Researcher: A tryptophan stands out on a helix of our target, a transposase IS200-like domain-containing protein from Lentisphaerota, in a site rich in aromatic side chains.

The target sequence is: MPDWPHSPVHRLSERGAYMVTSGTYHRELLLNSHRKLTFFQDCLFDISKEFGWNLQAWAVMGNHFHFIASSPENPGNLRTFISKLHTLTSKKFNEMDNSQGRRVWYQYYDSHITYPQSYFARLKYVHNNPAHHGIVPVSEEYDWCSAAWFKRTSDKSFAGTVESFKTDNLNVYDDF

The starting minibinder, 79 residues long, is: QQQLSLEMAKNMLKAMIRFVEDALKKMKKEEHSHSHHGHGHGHSHDFYFFSNDPEKNKKMLKWLLKMLKEQLEKVEKQQ

Here is the predicted structure of the unmutated complex.
């Protein structure tokens, strides 16, 4: 399992949009049931709200997740947000698998999104992640991704505009 | 089949709108600075990544802003 670089040092005083990626230890497919994926997604919704992070896109896969969220006024609580998310879901998954003490999550990576082209390219990237990994033929068929919701709430012109953004130059870790 | 709240949809659209508005504000600030013939500022291109043409980028951002506001109105009417 390749080590990610250490978490980037972010300018914690900058309110804004961030993209977060995290994977399981050794890329193990530990989120391997609908119950685990749903539990993770519910925790993501609840904990992001608790820490004041406004979710805008997400994809929860068997061994990793991506999300985009806008920060509270003080984005410095991101580490605590992710730590709580990792801790609560690790405890639950290990209980479900009778694997007490197992390391579930490895690390997380976050990126401050500073301009709209990157924001919408990353939105497209997150929504295409289930199809990119071959889980489903189209991401809208995957229940643990915001792609279906985005398609239902966006007209074709807007959705087509988001699809036109290039994702080739994004610095996103996705070796899963 | 997952349930997303209308509140979540509104918050997402509002955040997207703010992001685009901030980009347009920075472009307007850049134009104002340039028209006052100030010394160069090295960050003007950070907001023009649709193309190398600033006017095309501005038109795209204005169009995107209009689309986002229309989507927000649609979601708000569902309450």
């Amino acid at each position: 399992m390749p080590d990610w670089p250490h978490s980037p040092v972010h300018r914690l005083s900058e309110r804004g949009a961030y993209m977060v990626t995290s994977g399981t230890y050794h890329r193990e497919l530990l989120l391997n049931s609908h119950r685990k994926l749903t539990f993770f997604q519910d925790c993501l919704f609840d904990i992001s709200k608790e820490f004041g992070w406004n979710l805008q896109a997400w994809a929860v896969m068997g061994n990793h997740f991506h999300f985009i969220a806008s920060s509270p006024e003080n984005p410095g609580n991101l580490r605590t947000f992710i730590s709580k998310l990792h801790t609560l879901t690790s405890k639950k998954f290990n209980e479900m698998d009778n694997s007490q003490g197992r390391r579930v999550w490895y690390q997380y990576y976050d990126s401050h999104i500073t301009y709209p082209q990157s924001y919408f390219a990353r939105l497209k990237y997150v929504h295409n992640n289930p199809a990119h990994h071959g889980i489903v033929p189209v991401s809208e068929e995957y229940d643990w991704c915001s792609a279906a919701w985005f398609k239902r709430t966006s007209d074709k012109s807007f959705a087509g505009t988001v699809e036109s953004f290039k994702t080739d130059n994004l610095n996103v870790y996705d070796d899963f | 089949q997952q349930q997303l709240s209308l509140e979540m949809a509104k918050n997402m659209l509002k955040a997207m709108i703010r992001f685009v508005e901030d980009a347009l504000k920075k472009m307007k600030k850049e134009e104002h600075s340039h028209s006052h013939h100030g010394h160069g500022h090295g960050h003007s291109h950070d907001f023009y990544f649709f193309s190398n043409d600033p006017e095309k980028n501005k038109k795209m951002l204005k169009w995107l802003l209009k689309m986002l506001k229309e989507q927000l109105e649609k979601v708000e009417k569902q309450q």

Modeller: The binder meets that site with two helices and a loop. Every structure and binding effect I describe is computed by a prediction model, not measured in a laboratory.

Researcher: The first trial is S5→D, in the binder's first helix, where serine has no steady target contact. What does it do to predicted affinity?

Modeller: Raises it greatly, making this the current lead. D5 rests against that tryptophan, the target's W149, makes a backbone hydrogen bond to it, and forms a salt bridge with target R152. The charge pairing probably helps anchor the helix, though contacts also shift elsewhere: binder L13 and M16, for instance, now reach target F158.

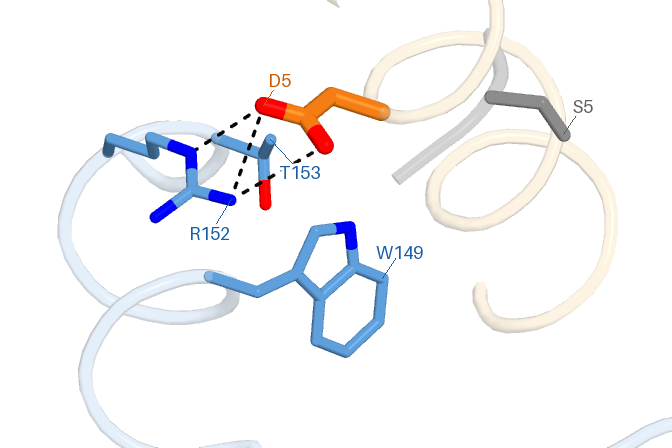
S5→D beside target W149, R152 and T153, with the old side chain gray, the new one orange and target residues blue. Here and below, any dashes link polar atoms that lie close in one sampled model; only those that persist from model to model count as bonds in the text.

Researcher: Binder K26, further along that helix, also lacks a steady partner. Does K26→R help or harm binding?

Modeller: Helps, by prediction, and it is carried forward. R26 hydrogen-bonds to the backbone of target T114. Arginine keeps the positive charge, but its longer reach and broad guanidinium group may make that bond easier to form.

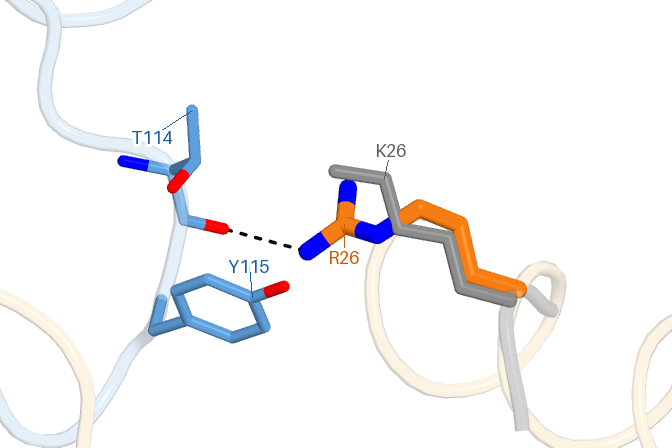
K26→R with target T114 and Y115.

Researcher: In the binder's second helix, M67 lies against target F158 and T161. Would M67→N tighten or loosen the grip?

Modeller: Loosen it sharply in the model, so methionine stays. Asparagine only grazes target S157, F158 and T161. A short polar amide is probably poor cover for the phenylalanine ring.

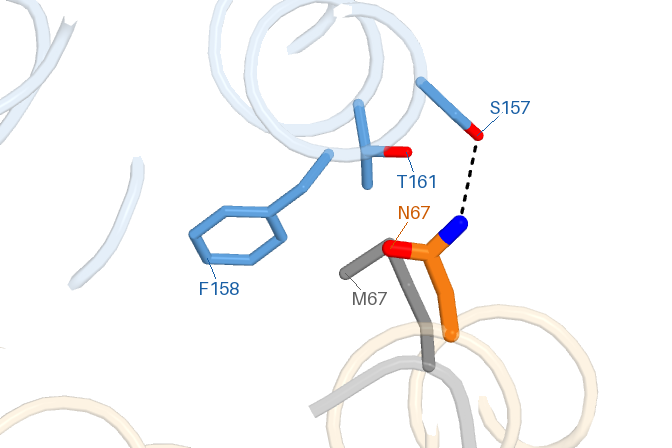
M67→N with target S157, F158 and T161.

Researcher: Binder M8, in the first helix, touches target W58 and W149. Does M8→E favour binding or disfavour it?

Modeller: Disfavours it, the prediction says, and it is dropped. Glutamate keeps W149 but loses W58. These tryptophans likely prefer a flexible nonpolar neighbour to a charge that needs water.

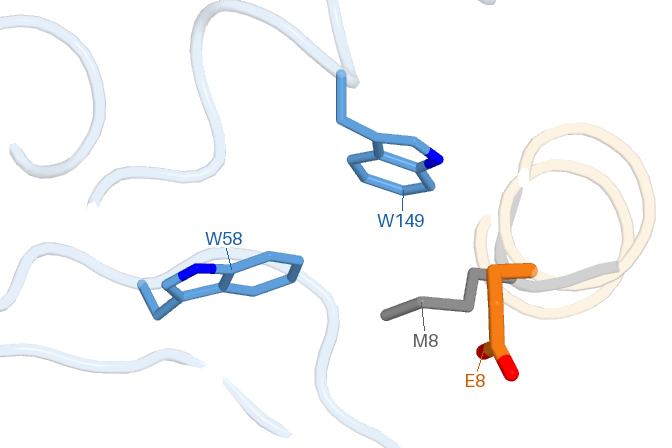
M8→E with target W58 and W149.

Researcher: Binder D5 holds target W149 and R152. Tell me what D5→Y does to affinity.

Modeller: Lowers predicted affinity greatly, so D5 remains. The binder can no longer be placed reliably, leaving no contacts to interpret. Trading a small anion for a bulky ring would remove the salt bridge and might crowd the site.

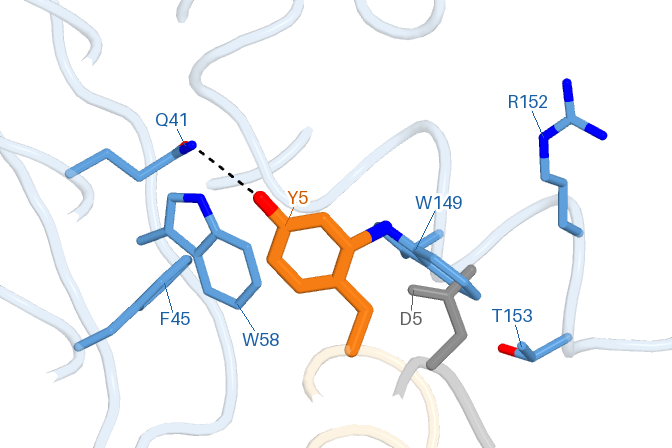
D5→Y with target Q41, F45, W58, W149, R152 and T153.

Researcher: In the binder's loop, F50 contacts target Q117 and F165. Tell me plainly whether F50→Y helps or harms.

Modeller: Harms modelled binding, and the lead keeps F50. Tyrosine loses F165 and only brushes Q117. Its added hydroxyl may be awkward to accommodate near the target's nonpolar ring.

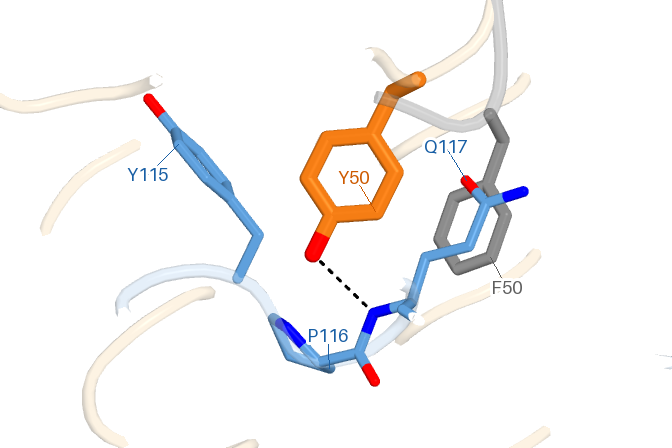
F50→Y with target Y115, P116 and Q117, the old binder overlaid on the new pose.

Researcher: Back to binder M67, against target F158 and T161. Would M67→T tighten or loosen the hold?

Modeller: Loosen it, as computed, so it is set aside. Threonine scarcely reaches either residue, plausibly because it is both short and partly polar.

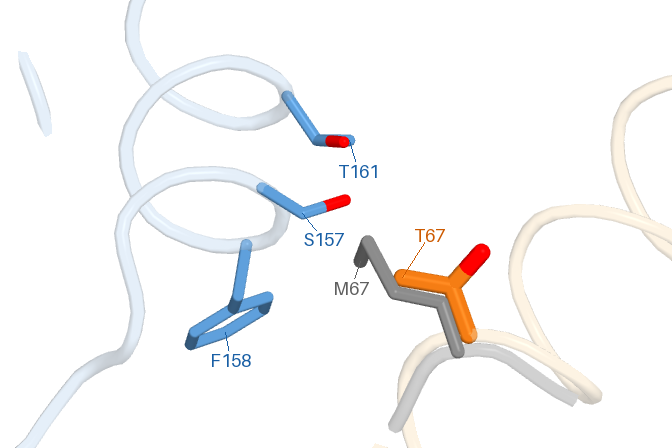
M67→T with target S157, F158 and T161.

Researcher: Binder M16, in the first helix, nestles among target Y119, F120, L123 and F158. Does M16→N favour binding or disfavour it?

Modeller: Strongly disfavours it in the prediction, and M16 stays. No dependable bound arrangement emerges. My inference is that asparagine underfills this hydrophobic cluster and finds few hydrogen-bond partners there.

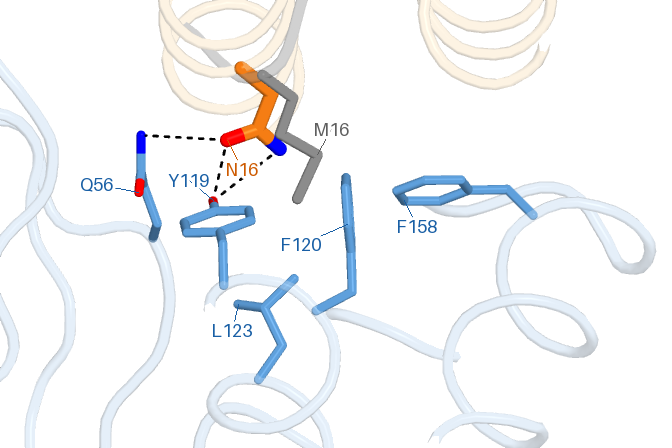
M16→N with target Q56, Y119, F120, L123 and F158.

Researcher: What does D5→E do to affinity, given the binder aspartate's hold on target W149 and R152?

Modeller: Lowers it, by prediction, so aspartate is retained. Glutamate makes the same local contacts, which therefore don't explain the result. Elsewhere, binder D22 loses its salt bridge to target R15, and binder F47 leaves target Y115. The extra methylene may nudge the binder out of place.

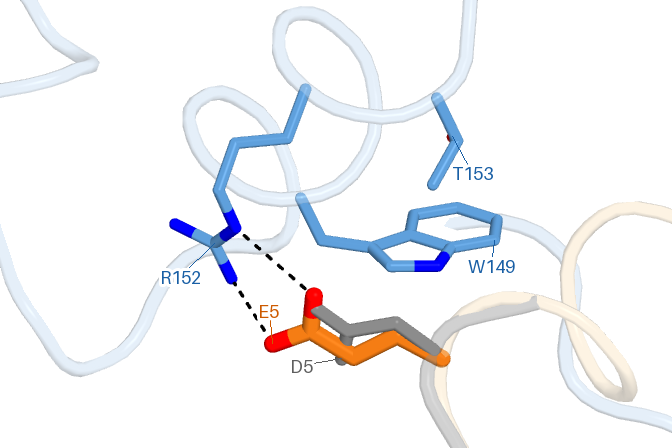
D5→E with target W149, R152 and T153.

Researcher: Binder A15, in the first helix, lightly touches target N54, Q56 and S70. Does A15→F help or harm?

Modeller: Helps predicted binding, and this becomes the current lead. The ring settles against target G16, A17, Q56, S70 and Y119, apparently filling space that alanine leaves empty. That seems to outweigh the contacts lost between binder M16, R18 and F19 and target L123, R15 and A17, respectively.

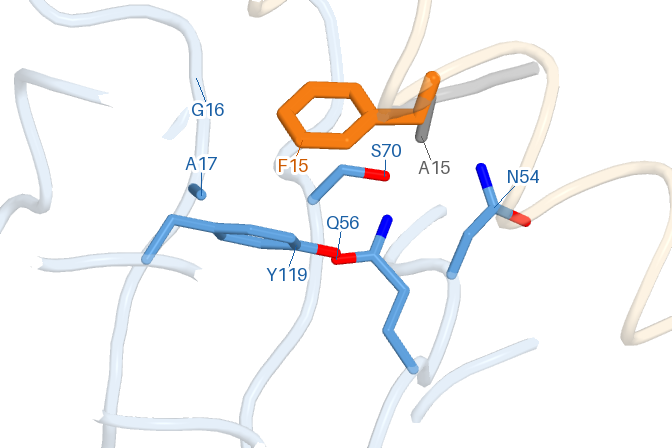
A15→F with target G16, A17, N54, Q56, S70 and Y119.

Researcher: H43, in the binder's loop, has no lasting contact with the target. Would H43→N tighten or loosen the grip?

Modeller: Likely neither, according to the model, and the lead stands. Asparagine finds no steady partner either, which is presumably why little changes.

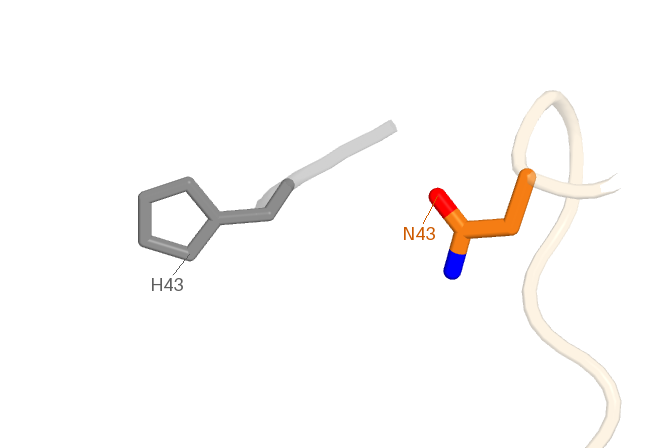
H43→N, the old binder overlaid on the new pose, with no target residue near enough to draw.

Researcher: In the current lead, loop residue F47 has no steady target contact. Does F47→Y favour binding or disfavour it?

Modeller: Neither, it seems from the prediction, so it is not adopted. Tyrosine does lean on target Y115, but an added contact need not bring a net gain.

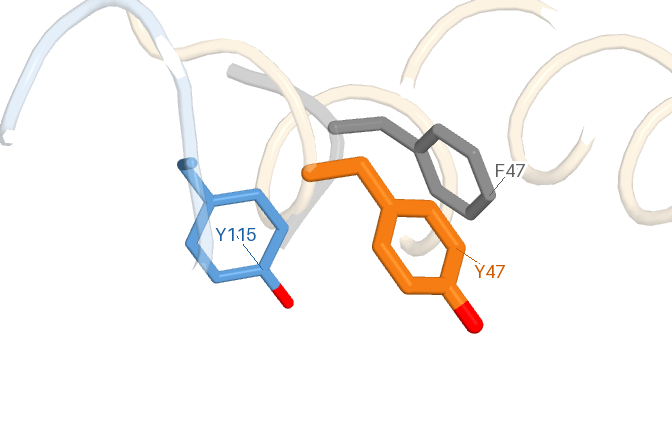
F47→Y with target Y115.

Researcher: Binder F50 now rests on target F165 alone. Tell me what F50→M does to affinity.

Modeller: Leaves expected affinity about unchanged, and F50 stays. Methionine merely skims target Q117. Tyrosine does likewise yet fares worse, albeit in an earlier lead, so losing F165 is not enough to explain that result.

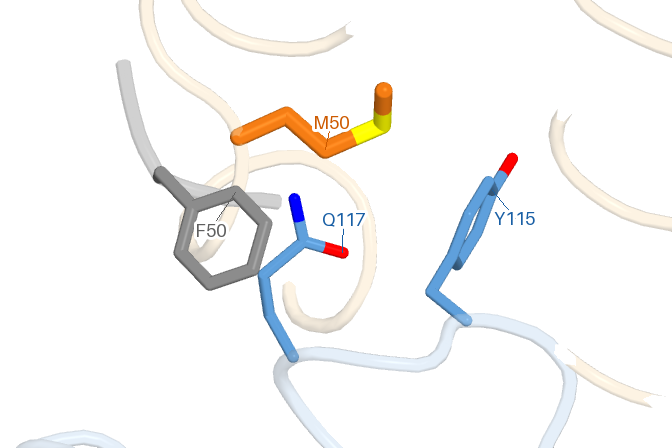
F50→M with target Y115 and Q117, the old binder overlaid on the new pose.

Researcher: Binder M67 currently covers target S157, F158 and T161. Does M67→V help or harm binding?

Modeller: Neither, really, as modelled, and methionine is kept. Valine retains only F158. It resembles threonine in size but is wholly nonpolar, suggesting that hydrophobic contact with F158 matters more than length, although the two trials start from different leads.

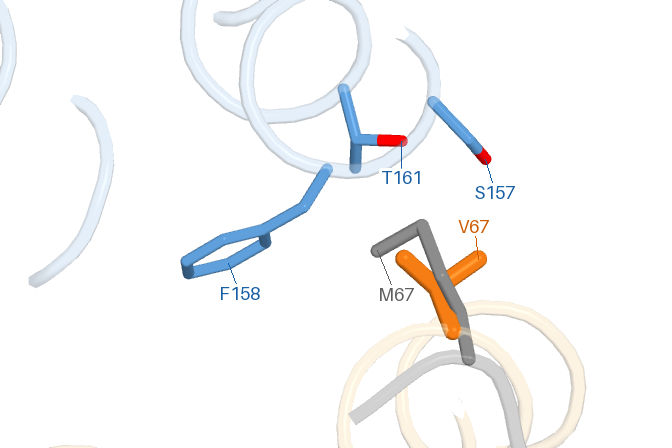
M67→V with target S157, F158 and T161.

Researcher: S44, in the binder's loop, has no regular target partner. Would S44→D tighten or loosen the hold?

Modeller: Neither is predicted, so serine remains. Aspartate also makes no steady contact, and its charge apparently has nothing on the target to pair with.

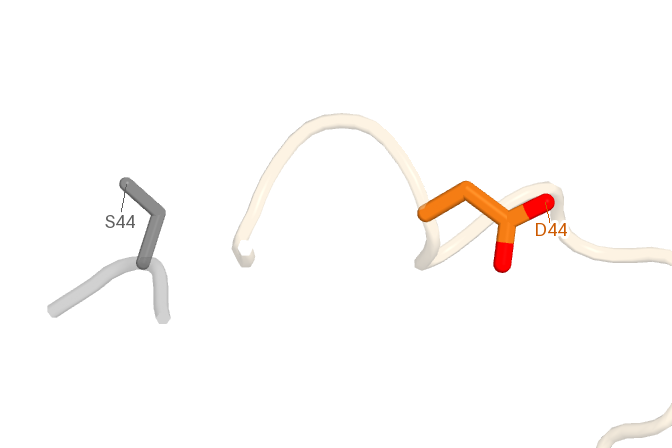
S44→D, the old binder overlaid on the new pose, with no target residue close enough to show.

Researcher: Which design comes out best overall?

Modeller: The one carrying S5→D/A15→F/K26→R. It is predicted to bind far better than the start, with a confidently modelled interface.

Its sequence is: QQQLDLEMAKNMLKFMIRFVEDALKRMKKEEHSHSHHGHGHGHSHDFYFFSNDPEKNKKMLKWLLKMLKEQLEKVEKQQ

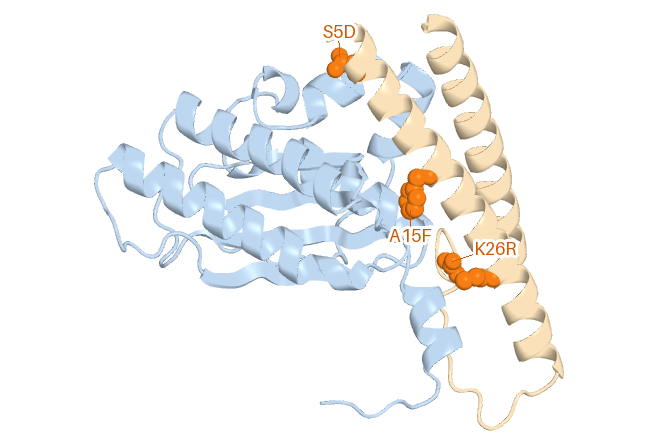
The final complex, with the target pale blue, the binder pale orange and the side chains of S5→D/A15→F/K26→R as orange spheres.

Researcher: So what does this target want from a binder?

Modeller: The predictions favour a nonpolar face on the first helix with a polar anchor at each end. Binder M8 and M12 cover the region around target W149, M16 meets target Y119, F120 and F158, and F19 lies along target I113 to P116. Phenylalanine suits binder position 15, beside target A17 and Q56. The anchors are aspartate at 5, paired with target R152, and arginine at 26, reaching the backbone of target T114. On the second helix, position 67 does best with a nonpolar side chain, methionine or valine, against target F158.

They argue against polar or charged substitutions like those tried at binder positions 8, 16 and 67, against glutamate or tyrosine at 5, and against tyrosine at 50. Loop positions 43, 44 and 47 tolerate the substitutions tried, with no predicted gain.